# Recognizing an acidic helical surface on a YlbF family regulator

A surface that mixes hydrocarbon with charge poses a double problem. A binder has to cover the nonpolar side chains while leaving the neighbouring carboxylates and amides with water or a suitable partner. The site considered here, on a YlbF family regulator from Campylobacterales, is such a surface: largely helical, with valine, leucine and tyrosine set among asparagines and acidic residues.

The target sequence, which may be one domain of the protein: MNTVEMAYECACFKKSEYEAKKAFDNQQDAYNYANVLAELMNEEFCSTHQFVSQKTEDDNFIIGVFDNPNAGSCGTGSSDSSCDSGSCGC

The starting binder, a nanobody (VHH): ELQLVESGGGLVQAGGSLTVSCAASGDLFEYYITGWSRQAPGKERELVAEINRKGRTKYADTVKGRFTISRDNAKNTLYLQMNSLKPEDTAMYYCAAFSIYNHELEQHWGQGTQVTVSG

Structure prediction before any mutation:
């Protein structure tokens, strides 16, 4: 049994209906789920965080929540001063 | 149901180049994260390259700088350009598409196309 777990539950994740920890029958399915979930959150959640799947020493997976290196692009469109979200509060 | 069919595999000399293609049929290809994996005889299947719905790519360390993944949503086609091929790249190459539906992993795999690098 292999698990995928969020390292931290940001606001966008809490509003989603995704499980904070989910179990799989094998490592390959856990890897694919973690990878896909992280990519979907990167595409659909706010731009202030980056989600990265990471394999643990126990052959499980944790999805890390990090500051997005490209998140400094405020004001796409008419406003350029709204870069203050320190969490996935979108 | 999404169906994936690979093509373009074959025999190529070491140092050569080859493009493999994956044609998708069925609904909603553009909503999947897609990629290529490979499996050599007696080895586990390994991720080669992946491209998300916005075009962001990810590569295995063993192929970085030599392989390029791309995708054309208008044609429902995924490509892998393989340059500077080595004998250790010999494998069955599989196209795959992944999504999550109702909080469950959804995955689709093609039948594979054989790439053989001689020399």
């Amino acid at each position: 049994m292999n698990t995928v777990e969020m390292a931290y539950e940001c606001a966008c994740f809490k509003k989603s209906e995704y499980e904070a920890k989910k179990a799989f029958d094998n490592q390959q399915d856990a890897y694919n789920y973690a990878n896909v979930l992280a990519e979907l959150m990167n595409e659909e959640f706010c731009s202030t965080h980056q989600f990265v799947s990471q394999k643990t020493e126990d052959d499980n997976f944790i999805i890390g929540v990090f500051d997005n290196p490209n998140a400094g692009s405020c004001g796409t469109g008419s406003s350029d001063s709204s870069c203050d979200s320190g969490s996935c509060g979108c | 149901e999404l169906q994936l069919v690979e093509s373009g595999g074959g025999l190529v000399q070491a140092g050569g180049s080859l493009t493999v293609s994956c044609a998708a049929s069925g609904d909603l290809f553009e909503y999947y994260i897609t990629g290529w994996s490979r499996q050599a005889p007696g080895k586990e299947r390994e991720l080669v390259a992946e491209i998300n719905r916005k075009g962001r790519t990810k590569y295995a360390d063993t192929v970085k700088g030599r392989f390029t993944i791309s995708r054309d949503n208008a044609k429902n086609t995924l490509y892998l350009q393989m340059n500077s091929l080595k004998p250790e790249d010999t494998a069955m190459y599989y196209c795959a598409a992944f999504s999550i539906y109702n909080h469950e992993l959804e995955q689709h795999w093609g039948q594979g196309t054989q790439v053989t690098v001689s020399g």

Residues are numbered sequentially along each chain, without an antibody numbering scheme. At the start, the binder's CDR2 loop faces target N35, E39, E43 and E44, while CDR3 lies along the helix from target D29 to L40 and reaches across to E17 and K22. Each variant is built from, and compared with, the best design so far, called the working design. All structures and outcomes here are predictions from a structural model, plausible but untested by experiment.

## K54R

The takeaway for K54R is that predicted binding holds steady. Arginine rests against target E43, as the CDR2 lysine did, and preserves the positive charge. Nearby, binder N52 gains packing against target E39, while binder R56 loses its salt bridge to that residue. The working design keeps K54.

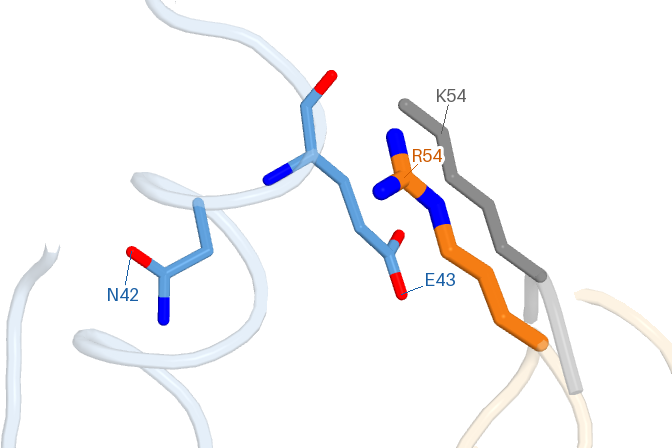
K54R beside target N42 and E43, with the old side chain in gray, the new one in orange and target residues in blue. Only one of the repeated predictions is pictured each time, with dashes for its possible hydrogen bonds; the description keeps to bonds found in a majority of the models.

## R53K+L105V

With R53K+L105V in place, the binder is predicted to fall far short of the working design. Binder R53 forms salt bridges with target E43 and E44, and binder L105 lies against target D29, N32 and Y33. The variant cannot be placed reliably on the target. Both replacements are shorter, so lost reach is a plausible cause at either position.

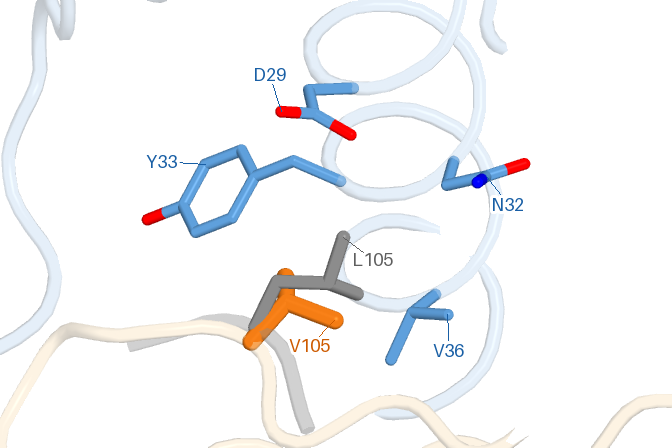
L105V with target D29, N32, Y33 and V36.

## I100S+H103I

The I100S+H103I variant's computed binding is far weaker than the working design's. Binder I100 covers a hydrophobic patch formed by target Y33, V36, L37 and L40, while binder H103 hydrogen-bonds to the backbone of target E17. No dependable arrangement emerges for the variant. Serine presumably leaves the patch uncovered, and an isoleucine side chain cannot supply histidine's hydrogen bond.

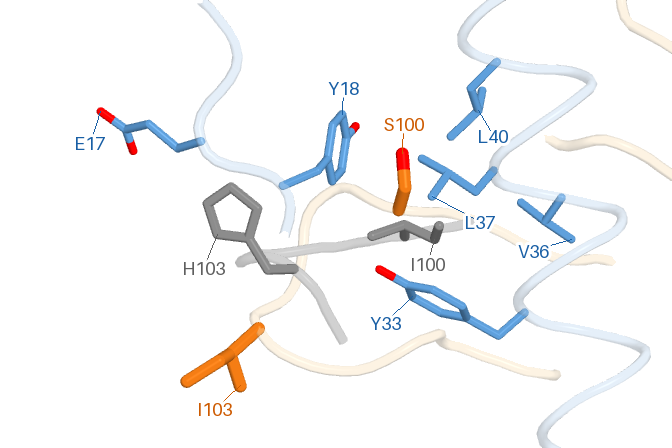
I100S+H103I laid onto the earlier design's pose, with target E17, Y18, Y33, V36, L37 and L40.

## K58L

For K58L, the prediction is that binding deteriorates. Binder K58, in CDR2, offers a hydrogen bond to target N35 and a salt bridge to E39. Leucine makes neither and only grazes target Y31. Because this substitution stands alone, it suggests that a polar, positively charged tip suits the position better than hydrocarbon.

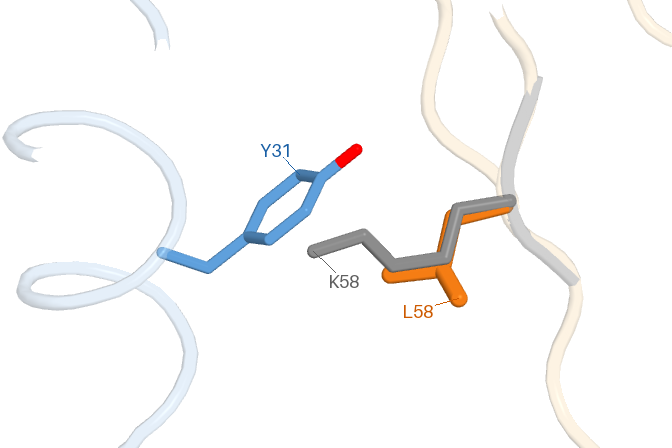
K58L near target Y31, with the old binder laid onto the new pose.

## R56L+L105Y+Q107R

Carrying R56L+L105Y+Q107R, the binder is expected to underperform the working design by a wide margin. The substitutions remove the arginine paired with target E39, enlarge the leucine lying against target D29, N32 and Y33, and replace the glutamine hydrogen-bonded to D29. The variant's placement is uncertain, so the loss of a charge pair cannot be distinguished from possible crowding in CDR3.

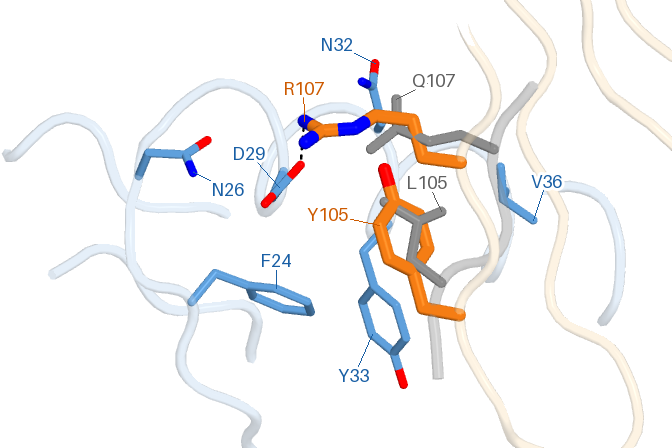
L105Y+Q107R among target F24, N26, D29, N32, Y33 and V36.

## I100S+H103Q

The I100S+H103Q variant trails far behind the working design in modelled binding, and its bound geometry is unresolved. Glutamine could in principle replace histidine's hydrogen bond to the target E17 backbone, yet it brings no rescue. Suspicion falls on I100S, which again strips hydrocarbon from over target Y33, V36, L37 and L40, although neither pairing isolates it.

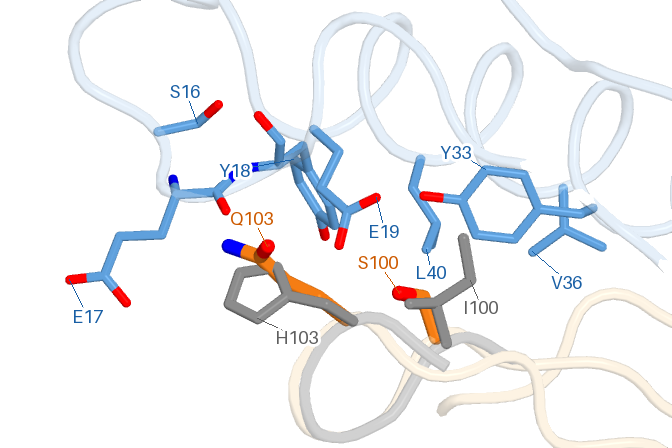
I100S+H103Q laid onto the earlier design's pose, with target S16 to E19, Y33, V36 and L40.

## K54S+Q107S

The result for K54S+Q107S is that predicted binding improves. Binder position 54 gives up its packing against target E43 for a glancing contact with E39, and position 107 trades its hydrogen bond to target D29 for a faint touch. Binder R53 and R56 also lose salt bridges to target E44 and E39, respectively, and binder F98 leaves target V36. These losses do not explain the gain. Both serines enter the working design.

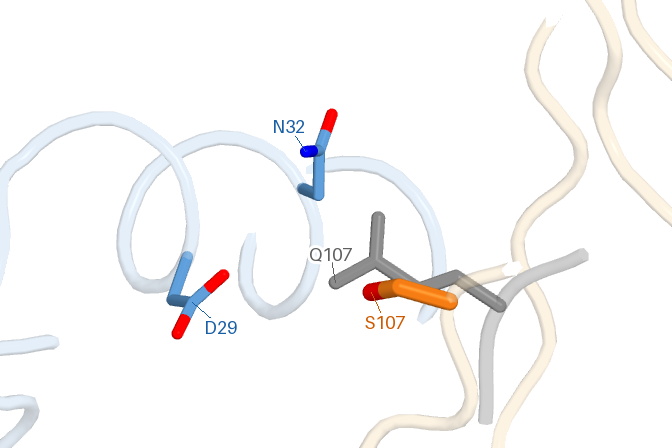
Q107S beside target D29 and N32.

## N52S+L105I

With N52S+L105I in place, the binder is predicted to bind far less well than the new working design. Binder N52 sits against target E39, whereas serine only brushes E43. Isoleucine at 105 keeps target N32 and Y33 but exchanges D29 for V36, and binder L47 and E50 lose contacts with target Y31. Either the shorter side chain or the altered branching may unsettle the wider interface.

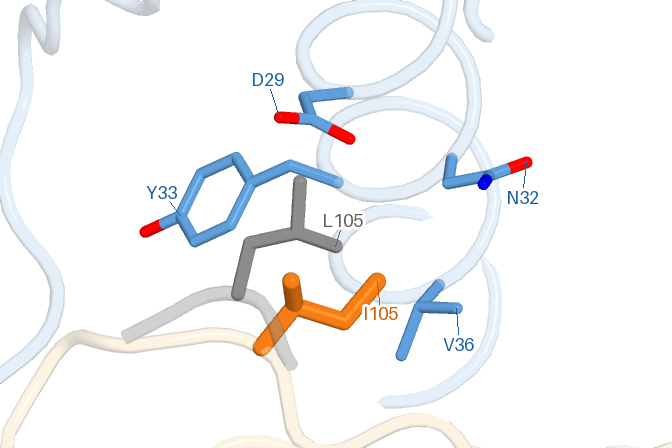
L105I with target D29, N32, Y33 and V36.

## E50S+H103L

The E50S+H103L variant's computed binding falls far below the working design's. Binder E50 hydrogen-bonds to target Y31 and N35, but serine finds no lasting contact, and binder K58 also loses its bond to N35. Leucine at 103 still lies against target E17 and Y18 and makes a backbone hydrogen bond to K22, but lacks histidine's bond to the target backbone, here at S16. The thinner polar network probably matters, though either substitution could be responsible.

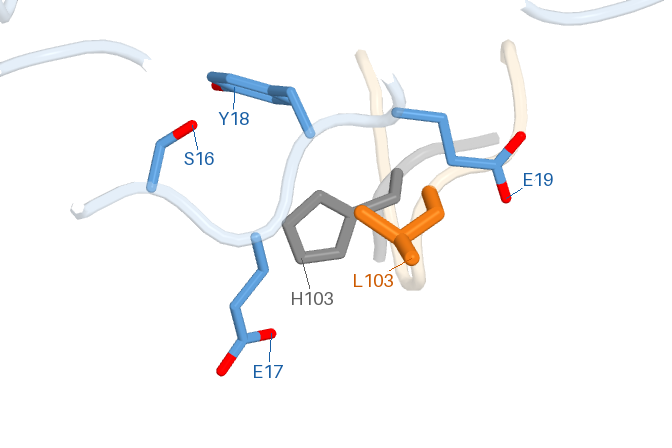
H103L beside target S16, E17, Y18 and E19.

## I100L+L105K

The takeaway for I100L+L105K is that predicted binding deteriorates sharply, leaving no trustworthy picture of the complex. Binder I100 and L105 both lean on target Y33 in the working design. Lysine at 105 might seem a partner for target D29, but it could also bring charge into a largely nonpolar contact. The changed branching at 100 may contribute as well.

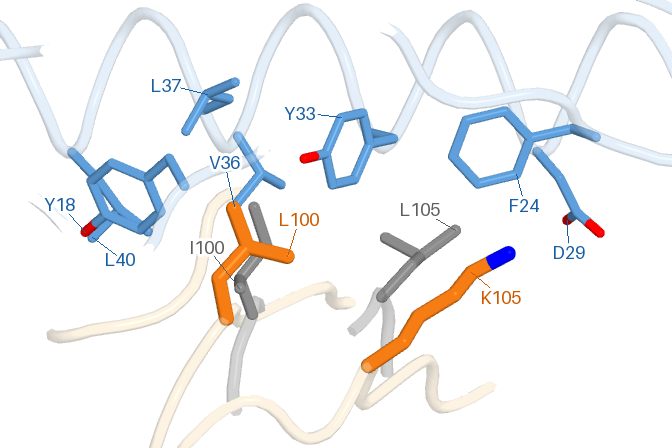
I100L+L105K among target Y18, F24, D29, Y33, V36, L37 and L40.

## R53K+L105V, repeated

With R53K+L105V added to the serine-bearing working design, the binder is again expected to underperform severely, and its position is undetermined. Binder R53 here forms salt bridges with target E39 and E43, while L105 still meets target D29, N32 and Y33. Conserving charge at one position and hydrophobicity at the other appears insufficient in either background.

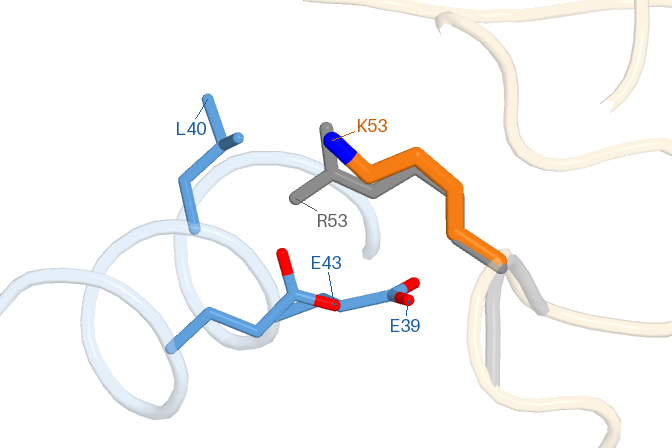
R53K laid onto the earlier design's pose, with target E39, L40 and E43.

## S107D

The S107D variant's modelled binding is far poorer than the working design's. Binder S107 makes only slight contact with target D29, but aspartate would bring a second carboxylate into that space. Repulsion is the natural inference, although there is no reliable bound structure to confirm it. A position with little direct contact can still be sensitive to charge.

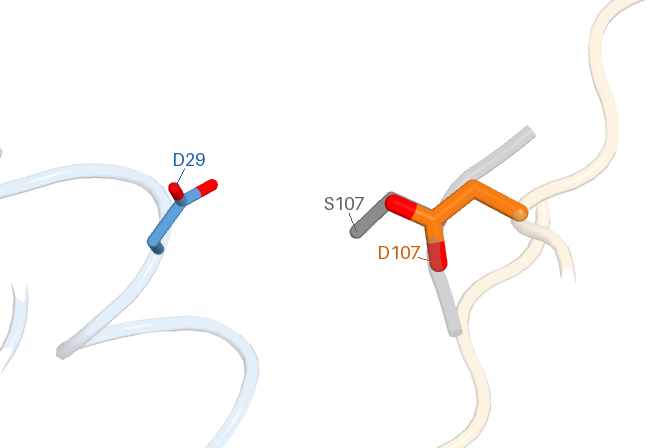
S107D beside target D29.

## E50W

For E50W, the prediction is a large loss of binding. Tryptophan spreads across target N35, V36 and E39, but forfeits glutamate's hydrogen bonds to Y31 and N35. Farther away, binder H103 loses its contacts with target S16 and Y18. The added bulk seems a poor exchange for well-directed polar interactions.

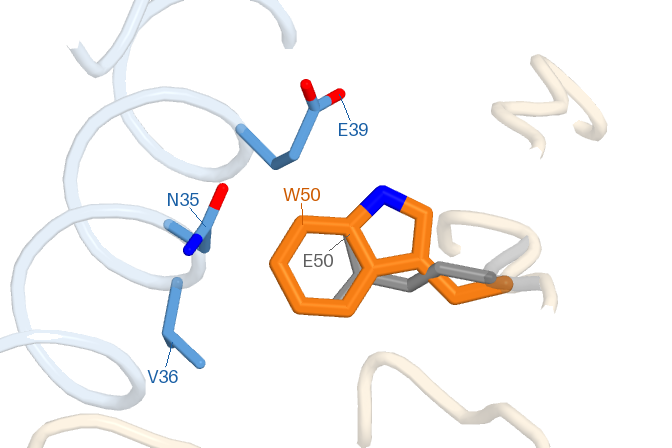
E50W with target N35, V36 and E39, the old binder laid onto the new pose.

## F29L+E30I+S54R

With F29L+E30I+S54R in place, the binder is predicted to outbind the working design. Arginine at 54 replaces serine's marginal contact with target E39 by a salt bridge to E43. Binder positions 29 and 30, in CDR1, make no persistent target contact before or after. The salt bridge is an attractive explanation, but K54R was neutral earlier, and removing the negative charge of binder E30 or reshaping CDR1 could also help. All three substitutions are carried forward.

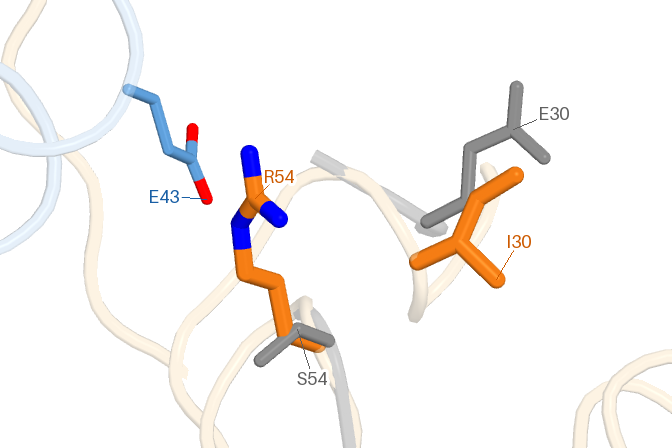
S54R and E30I with target E43.

## I100M

The I100M variant underperforms the working design in computed binding. Methionine retains isoleucine's contacts with target Y33, V36, L37 and L40, and also reaches Y18. However, binder R54 loses its salt bridge to target E43, and binder L105 shifts from target D29 to V36. A flexible, unbranched chain may fit the patch less snugly despite its longer reach.

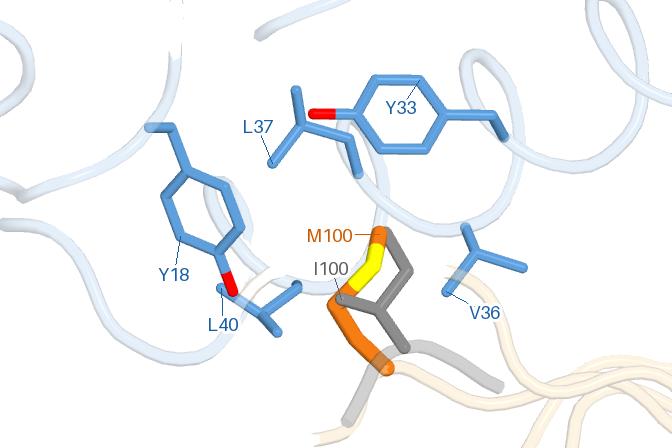
I100M among target Y18, Y33, V36, L37 and L40.

## Y32P

The result for Y32P is that predicted binding improves. Binder Y32 has no stable contact with the target, whereas proline settles against target V36, E39 and L40. Its compact ring plausibly suits the helix surface and may also restrain CDR1. Binder E50 gains packing against target Y31, and binder H103 gains hydrogen bonds with target E17 and K22. The gain comes despite the loss of binder R54's salt bridge to target E43. P32 joins the working design.

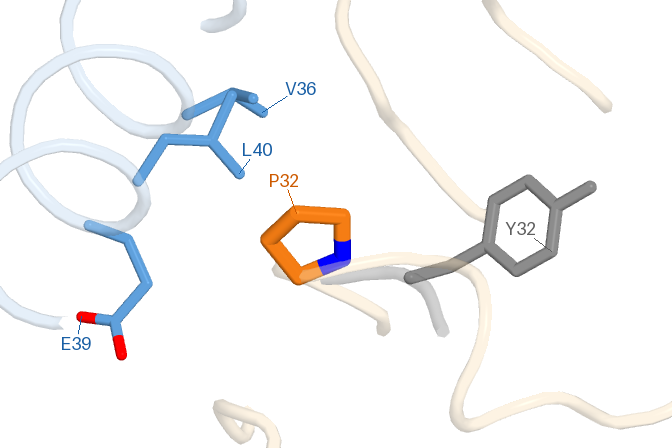
Y32P with target V36, E39 and L40.

## I100Y

Carrying I100Y, the binder is expected to bind less well than the working design. Tyrosine keeps target Y33, L37 and L40 and extends to Y18, but gives up V36. As with methionine, reaching Y18 brings no net benefit, which suggests that this patch prefers isoleucine's compact shape.

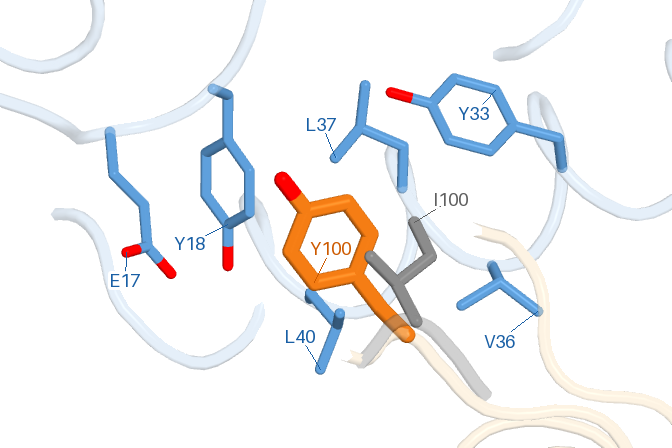
I100Y among target E17, Y18, Y33, V36, L37 and L40.

## P32G+E50F+H103D

The P32G+E50F+H103D variant's modelled binding lags far behind the working design's. Glycine reduces proline's packing to light contact with target L40 and E43. Phenylalanine lies against target N35 and E39 without glutamate's hydrogen bonds. Aspartate at 103 bonds to the target backbone at E19 instead of E17, placing like charges close together. The whole binder shifts, and no single substitution can be assigned the loss.

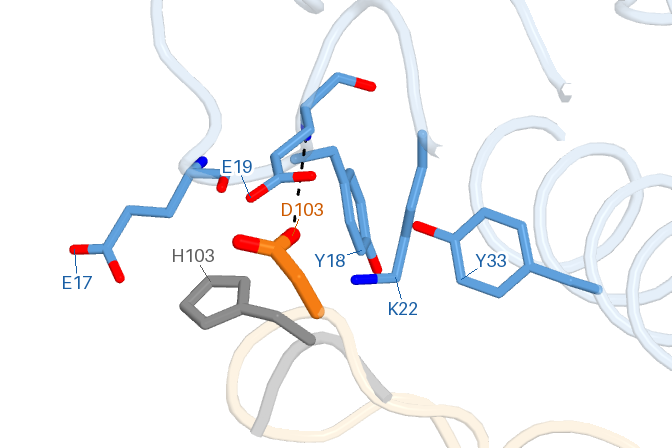
H103D with target E17, Y18, E19, K22 and Y33.

## R53G+L105F

The takeaway for R53G+L105F is that predicted binding drops steeply. Glycine abolishes binder R53's salt bridge to target E43. Phenylalanine keeps leucine's partners and adds target F24, while binder E50 and R45 lose hydrogen bonds to target Y31 and Q28, respectively. The missing charge pair, displacement by the larger ring, or both may be responsible. The working design is unchanged.

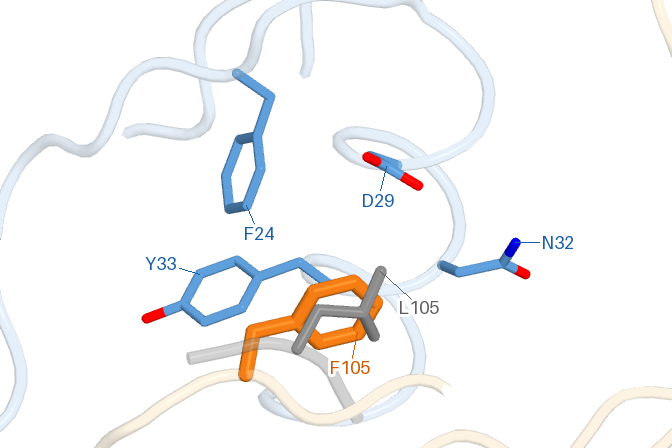
L105F with target F24, D29, N32 and Y33.

## What this target wants from a binder

The best design of the series differs from the start by F29L+E30I+Y32P+K54R+Q107S. It is predicted to bind far better, and its interface is modelled with confidence.

Its sequence: ELQLVESGGGLVQAGGSLTVSCAASGDLLIYPITGWSRQAPGKERELVAEINRRGRTKYADTVKGRFTISRDNAKNTLYLQMNSLKPEDTAMYYCAAFSIYNHELESHWGQGTQVTVSG

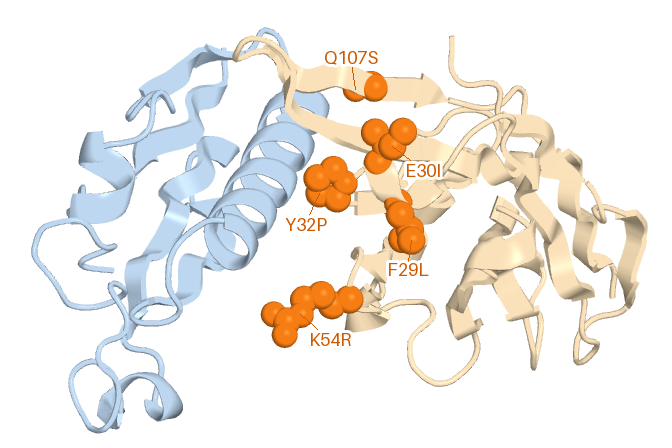
The whole final complex, with the target in pale blue, the binder in pale orange and the side chains that differ from the start as orange spheres.

The predictions favor compact nonpolar side chains along the target helix. Binder I100 covers target Y33, V36, L37 and L40, and binder P32 and I33 meet the helix around V36 and E39. Leucine appears to suit binder position 105, against target D29, N32 and Y33, although it is only ever replaced alongside other substitutions.

Around this core, the predictions favor polar partners. Binder E50 hydrogen-bonds to target Y31 and N35, with K58 also bonding to Y31. Binder N52 and R56 engage target E39, and binder R53 pairs with target E43. In CDR3, H103 holds the backbone of target E17 and E104 pairs with target K22. Single substitutions support the choices at 50 and 58, while the others rest on combined substitutions or on contacts alone.

The changes to avoid, according to these predictions, are an acid at binder position 107 beside target D29, hydrophobic replacements for E50 or K58, and longer or bulkier side chains at 100. On this surface, shape and polar complementarity appear to matter more than how many target residues a side chain can reach.